# Design review: a minibinder for the bacterial phosphocarrier protein HPr

Target, HPr: MKTQRLILQCEGGLHLRVAAKAVREAQGRRATLHVDCEGCPRANACSILELLKLGAARGTPLELTADGPDEEEALRALTEVFTGGGGI

Starting binder, 76 residues: SNPSDFDPEPLMKVVPLMKKQKEALRLKRAGESPARVIQLLREIKEEMPKIRPMLSDNLQRQLERMMREFYRELAQ

Predicted starting complex, target first:
């Protein structure tokens, strides 16, 4: 199990396009992936509704948790989605 | 994964529903605006059956879990 703390950098926050990209990355992984932010229920990154329910604004601290064989790669991929630097 | 899980049209209808749930819980926990809470609950009850059939089976299951948790939290 690995954790990664980051600051959400996506313009417009964790909106539909960002959530969809995160779900696609999470569904391609063997590890389970979760996203936490203060004051919100923990979200399974494979669930687009749970991610949208977070409603995190740009600048919100997030904590990613990955548990599985590919947990390091899964964390790296999901981190890129939320930092806005790895996606087009 | 199911490509229809990412169809923006039905998801754009779910987002306002989630915002109404969040606002209703905030107001109830603060002890504020009971008439507004009642109005939000009525809107959620009226809108959910219209949105649900537009969703894939996977999203319907996720929505149902979300609704159960909402009412549980509201009762607290």
């Amino acid at each position: 199990m690995k954790t990664q703390r980051l600051i959400l950098q996506c313009e417009g926050g964790l909106h539909l396009r960002v959530a969809a990209k995160a779900v696609r990355e999470a569904q391609g992984r063997r590890a389970t992936l979760h996203v936490d932010c203060e004051g919100c229920p923990r979200a399974n990154a494979c669930s687009i509704l749970e991610l949208l329910k977070l409603g995190a604004a740009r600048g919100t601290p997030l904590e990613l948790t990955a548990d599985g064989p590919d947990e390091e790669e899964a964390l790296r991929a999901l981190t890129e989605v939320f930092t806005g630097g790895g996606g087009i | 994964s199911n490509p229809s899980d990412f169809d923006p049209e039905p998801l754009m209808k779910v987002v306002p529903l989630m915002k109404k749930q969040k606002e209703a819980l905030r107001l109830k926990r603060a002890g504020e605006s009971p008439a507004r809470v009642i109005q939000l609950l009525r809107e959620i009850k009226e809108e959910m059956p219209k949105i649900r059939p537009m969703l894939s089976d996977n999203l319907q299951r996720q929505l149902e879990r979300m609704m159960r948790e909402f009412y549980r939290e509201l009762a607290q």

The site on HPr is mostly helical. It includes the nonpolar L16, A20, V23, I48, L49, L52 and L54, the polar R24, Q27 and K53, and the loop residues C46, S47 and G55.

In the starting binder, F6 in the N-terminal loop rests against the target's A20, V23, R24 and I48. From helix 1, L11 meets the target's L16 and I48, and M18 meets L52 and K53. From helix 3, L59 and Q62 lie against the target's L49, Q62 also hydrogen-bonds to S47, and M66 reaches K53.

All structures and binding effects here are computed estimates, and only experiments could confirm them. Each variant is compared with its parent, the best design up to that point.

## Helix 1 and the surrounding framework

The first variant combines M18→I, M54→E and E64→D. Of these binder residues, only M18 has steady contacts, with the target's L52 and K53. The variant is predicted to bind better and becomes the parent. I18 keeps both partners, and binder K22 gains a hydrogen bond to the backbone of target K53. The more rigid isoleucine may settle this edge of the interface, though the other replacements could contribute from a distance.

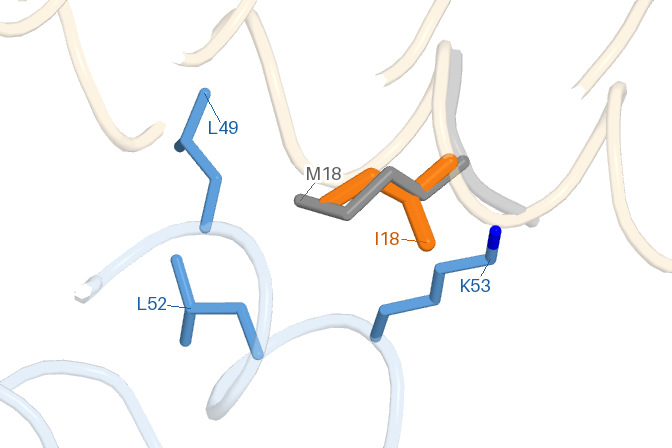
M18→I beside target L49, L52 and K53, with the old side chain gray, the new one orange and target residues blue. Throughout, dashed lines are the polar contacts of just the one model drawn; the discussion ignores those that don't recur across predictions.

Next come F6→M, P8→L and L11→Y. In the parent, F6 covers the target's A20, V23, R24 and I48, P8 grazes L16, and L11 lies against L16 and I48. Predicted affinity decreases. Y11 keeps the leucine's partners, L8 reaches target R17 and binder P3 meets V23, but M6 has no lasting contact. The new contacts probably cannot make up for the missing aromatic ring.

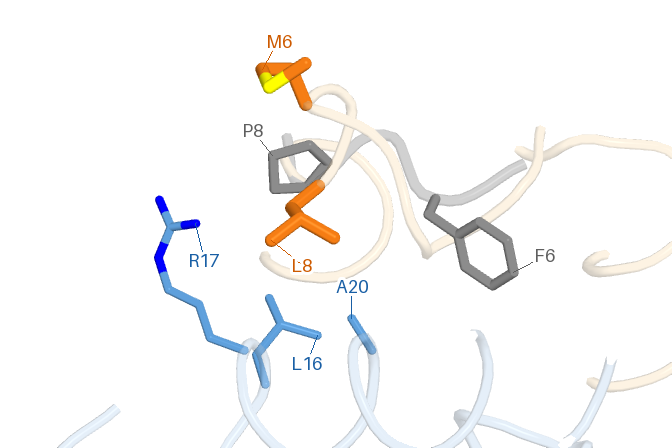
F6→M and P8→L near target L16, R17 and A20, with the old binder laid onto the new pose.

S33→D, E46→I, M48→A and L55→M all replace binder residues that have no steady contact with HPr. This variant ranks far better, and all four replacements carry forward. The new residues also stay off the target, while binder K22 now lies against target K53. That hardly explains so large a gain, which may instead arise within the binder's own fold.

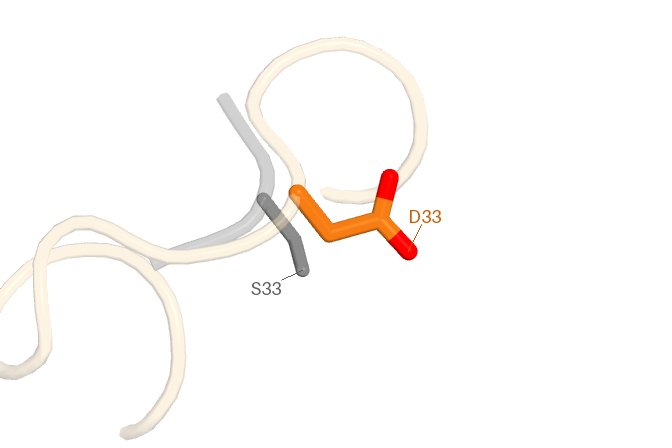
S33→D, with no target residue close enough to be drawn.

## The face toward L16 and I48

F6→W, L11→V and L63→I alter the binder's ring over target A20, V23, R24 and I48, its leucine against L16 and I48, and a light contact with L49. The set is computed to be strongly unfavorable. W6 keeps only V23 and adds a hydrogen bond to Q27. V11 and I63 retain their partners and binder M12 gains L16, but binder I18 and K22 both lose target K53. The larger ring may fit poorly and shift helix 1.

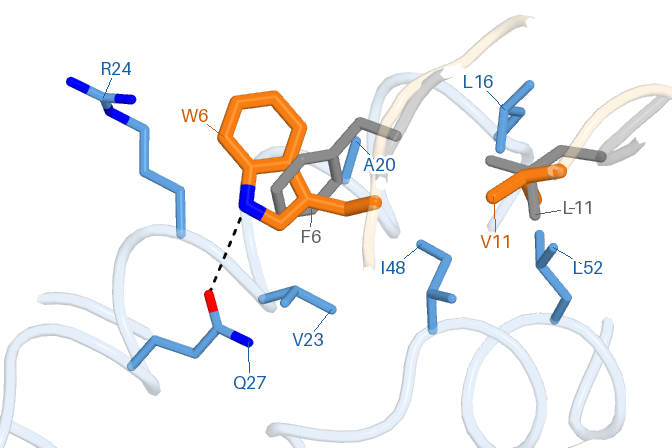
F6→W and L11→V among target L16, A20, V23, R24, Q27, I48 and L52.

Another variant makes P8→S, L11→I and E73→I. Binder P8 skims target L16, L11 meets L16 and I48, and E73 forms a salt bridge with K53. Predicted affinity falls sharply. S8 and I11 keep the old contacts and binder M12 gains L16, but the salt bridge disappears and binder K22 no longer lies against K53. Losing the charge pair, the proline's stiffness or both could account for the drop.

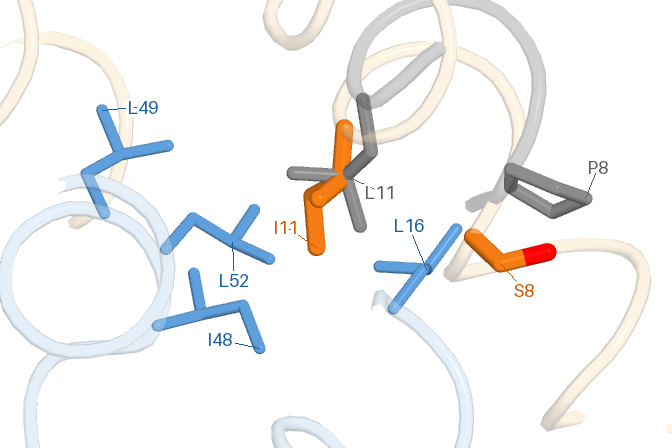
L11→I and P8→S near target L16, I48, L49 and L52.

## The S47–L49 stretch and its flanks

V14→E, I18→E, Q62→T and L63→D are tested together. Binder V14, and more lightly L63, contact target L49, while I18 meets L52 and K53. Q62 lies against S47 and L49, hydrogen-bonding to S47 and to the backbone of I48 and L49. The variant ranks far worse, and no reliable bound arrangement emerges. Acidic groups are likely costly against leucines, and threonine is probably too short to reproduce the glutamine's hydrogen bonds.

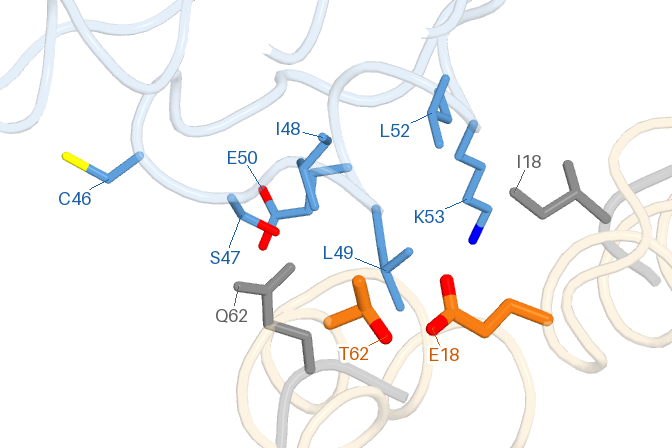
Q62→T and I18→E near target S47, I48, L49, L52 and K53, with the variant laid onto the parent's pose.

With F6→Y, L11→A, Q62→G and L63→V, the positions at stake are the binder's ring over target A20 and V23, its leucine on L16 and I48, its hydrogen bonds around S47 and a light touch on L49. These replacements are predicted to weaken binding greatly, leaving the binder's placement uncertain. Alanine and glycine presumably strip away both nonpolar surface and hydrogen bonds, so the tyrosine cannot be judged separately.

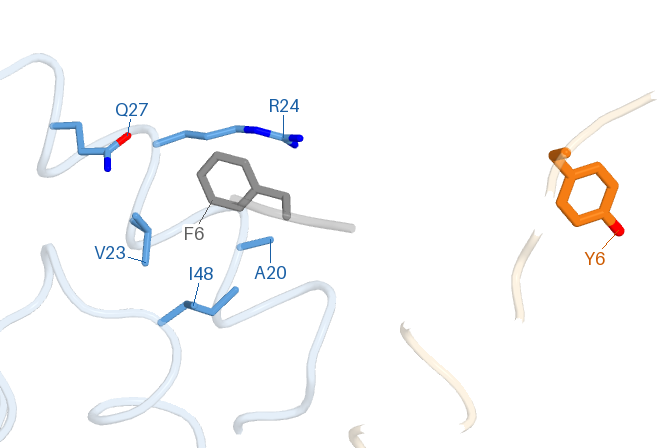
F6→Y near target A20, V23, R24, Q27 and I48, with the variant laid onto the parent's pose.

## The N-terminal segment and the K53 edge

P8→G is a single replacement at a binder residue that only brushes target L16. It is predicted to bind far worse. G8 has no steady contact, binder F6 loses target A20 and R24, and binder I18 loses K53. Proline restricts the backbone and glycine frees it, so P8 probably helps hold the start of helix 1 and the neighboring F6 in position.

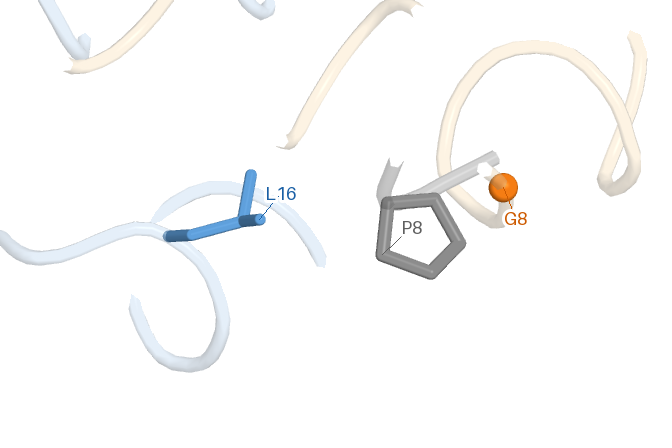
P8→G beside target L16.

S1→A, L11→E and E73→D change the binder's faint contact with target Q27, its leucine against L16 and I48, and its salt bridge to K53. The result is computed to be highly unfavorable, with no dependable model of the complex. Burying a glutamate against nonpolar side chains is the likeliest cost, and the shorter aspartate may also struggle to reach K53.

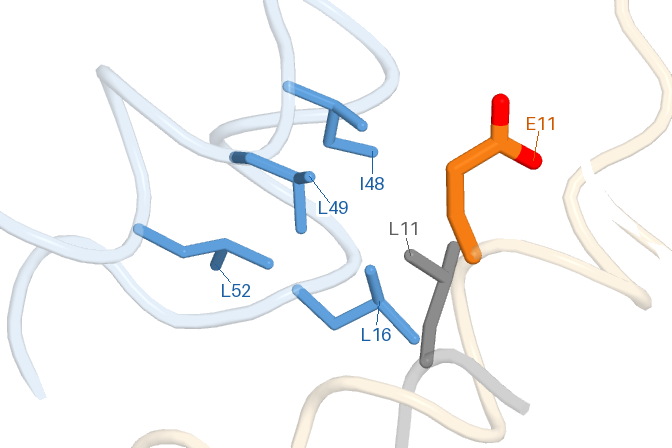
L11→E near target L16, I48, L49 and L52.

The following variant carries F6→I, I18→W, L59→V and E69→K. Binder F6 covers the patch around target A20, and I18 meets L52 and K53. L59 grazes I48 and L49, and E69 grazes K53. Predicted affinity decreases steeply, and the docking is unresolved. Plausible causes include the lost ring, crowding by tryptophan and a new positive charge near target K53.

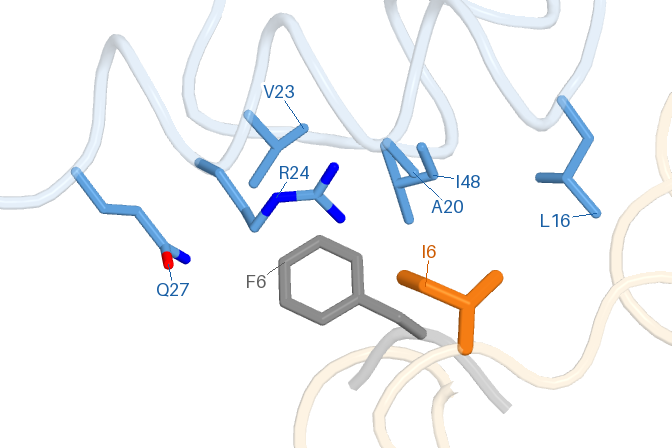
F6→I near target L16, A20, V23, R24, Q27 and I48.

S1→A, K22→R, L59→M and L63→I largely preserve side-chain character. Binder K22 lies against target K53 and hydrogen-bonds to its backbone, while S1 only skims Q27, L59 skims I48 and L49, and L63 skims L49. The variant ranks far worse and cannot be placed on HPr with confidence. The parent's contacts offer little explanation, though arginine may not reproduce the lysine's geometry.

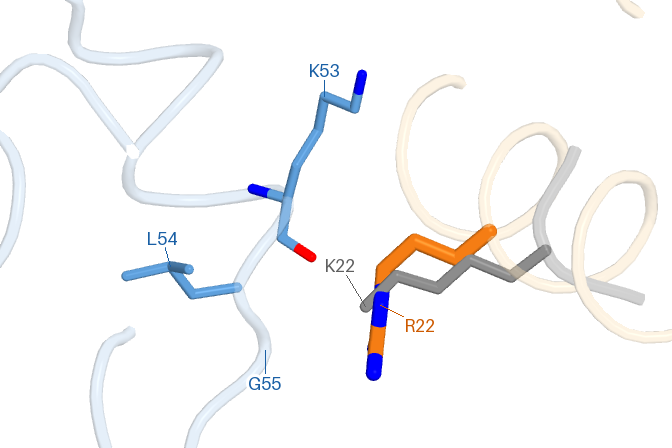
K22→R beside target K53, L54 and G55.

D5→E lengthens an acidic side chain in the binder's N-terminal loop that lightly touches target I48. Alone, it is predicted to weaken binding. E5 brushes target Q27 instead, an exchange too slight to explain the result. Aspartate may better support the local backbone shape ahead of F6.

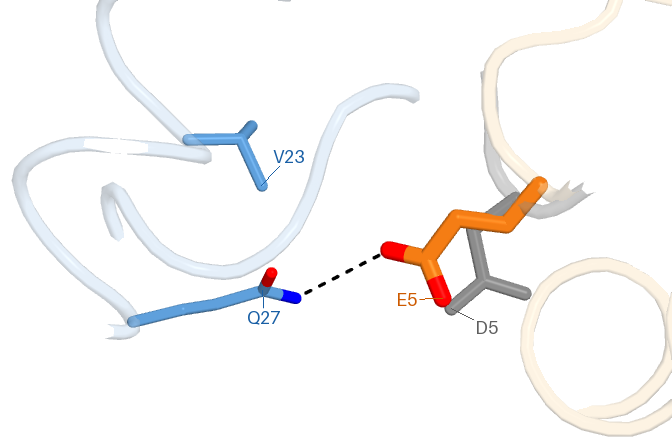
D5→E near target V23 and Q27.

F6→Y returns, now with K22→P and L59→I. Binder F6 meets target A20, V23, R24 and I48, K22 hydrogen-bonds to the K53 backbone, and L59 grazes I48 and L49. The combination is computed to be unfavorable. Y6 keeps only A20 and V23, and P22 touches K53 without the hydrogen bond. Binder I59 and I18 now lie against target L49, V15 meets L52, and Q21 hydrogen-bonds to K53. These gains apparently fail to offset the lost contacts or the strain of a proline within a helix.

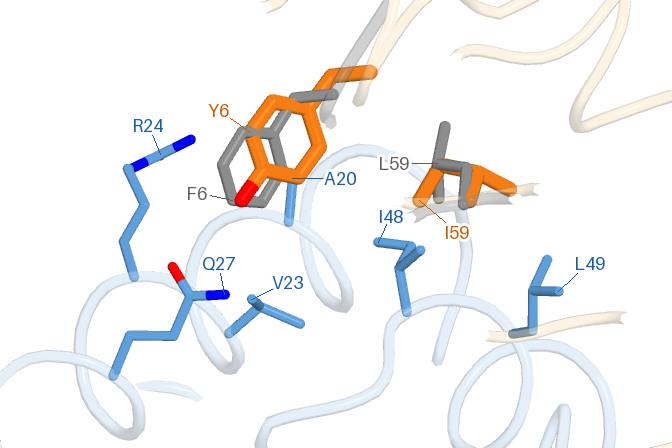
F6→Y and L59→I near target A20, V23, R24, Q27, I48 and L49.

## Helices 1 and 3 around L49 and L52

V14→P, Q62→L, R65→M and E69→L replace the binder's valine against target L49, its hydrogen-bonding glutamine at S47–L49, and charged residues that brush E50 and K53, respectively. This variant is predicted to bind much worse, and its position on the target is unclear. Leucine cannot make the glutamine's side-chain hydrogen bonds, and proline may distort helix 1.

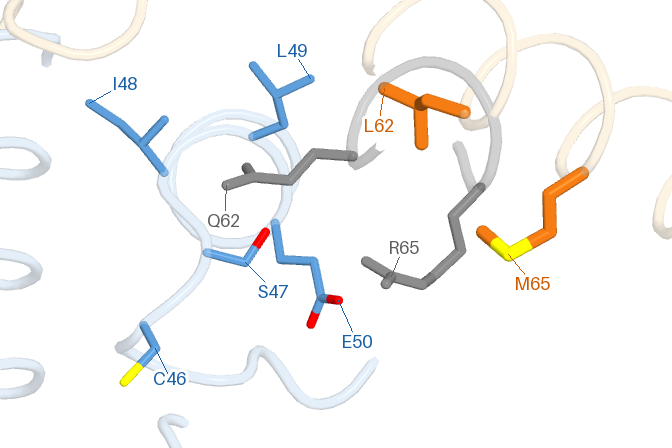
Q62→L and R65→M near target C46, S47, I48, L49 and E50, with the variant laid onto the parent's pose.

P16→K changes one residue in the binder's helix 1 that has no steady contact with HPr. Predicted affinity increases, and this variant becomes the parent. K16 also stays off the target, but its neighbor V15 now rests against target L52. Removing a mid-helix proline restores a backbone hydrogen-bond donor, which may let the helix sit more evenly along the site.

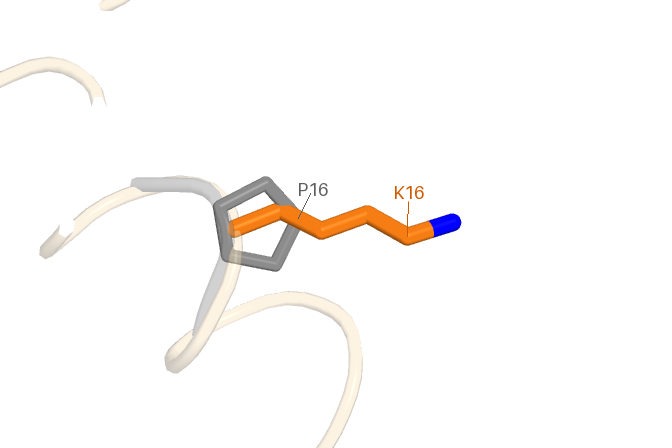
P16→K, with no target residue near enough to be drawn.

On this parent come P8→S, I18→K, K22→R and R65→L. Binder P8 grazes target L16, I18 meets L52 and K53, K22 hydrogen-bonds to the K53 backbone, and R65 has no steady partner. The variant ranks far worse, without a trustworthy bound structure. Lysine at 18 would put a positive charge beside the target's L52 and K53, and losing P8 may add to the cost, as it does with glycine.

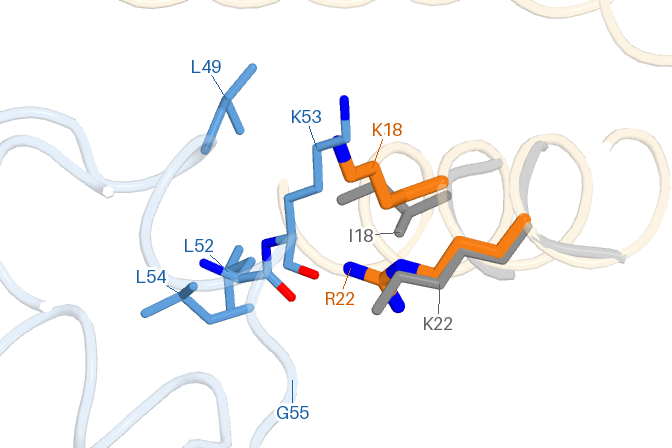
K22→R and I18→K near target L49, L52, K53, L54 and G55, with the variant laid onto the parent's pose.

M12→Q, V14→Y and L63→I act on the binder's methionine against target L16 and on its valine and leucine against L49. They are predicted to weaken binding severely, and no convincing complex results. Tyrosine may be too bulky beside L49, and glutamine is a more polar partner for L16. Every variant containing L63→I ranks far worse, but none tests it alone.

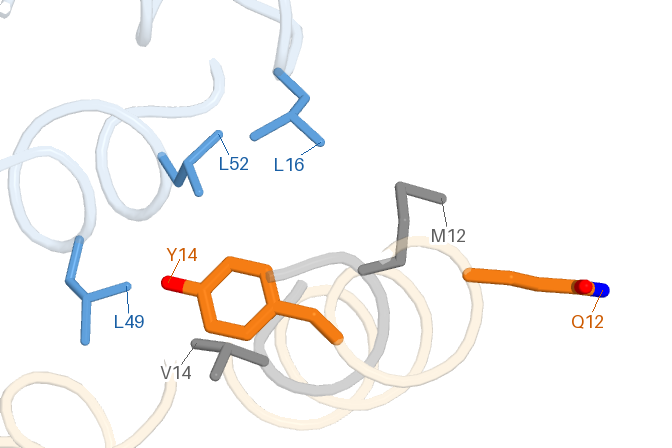
V14→Y and M12→Q near target L16, L49 and L52, with the variant laid onto the parent's pose.

## The whole interface

The best design is the P16→K variant, which also carries M18→I, S33→D, E46→I, M48→A, M54→E, L55→M and E64→D. It ranks far better than the starting binder, and its interface is predicted with confidence.

Final binder: SNPSDFDPEPLMKVVKLIKKQKEALRLKRAGEDPARVIQLLREIKIEAPKIRPEMSDNLQRQLDRMMREFYRELAQ

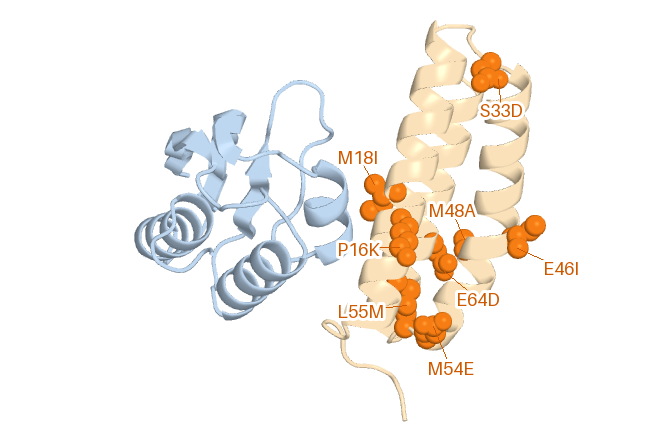
The final complex, with the target pale blue, the binder pale orange and side chains that differ from the start as orange spheres.

## What this target wants from a binder

The predictions favor a nonpolar binder face with a few well-placed polar groups. Phenylalanine at binder position 6 covers the target's A20, V23, R24 and I48 more fully than the alternatives whose contacts could be modelled. Moderately sized nonpolar side chains carry the center: binder L11 and M12 at target L16, with L11 also on I48, V14 and L63 at L49, and V15 and I18 at L52.

Among polar contacts, the predictions favor binder Q62 for its hydrogen bonds to target S47 and the I48–L49 backbone. They also favor K22 bonding to the backbone of target K53 and E73 pairing with its charge. These interface preferences come from combined replacements, so individual contributions remain uncertain.

Single replacements support keeping binder D5 and P8 and having lysine instead of proline at 16. Positions away from the target deserve attention too, since the largest predicted gain comes from there. The predictions argue against charges or bulky rings at binder positions 11, 14 and 18, glycine at 8, and losing the hydrogen-bonding side chain at 62.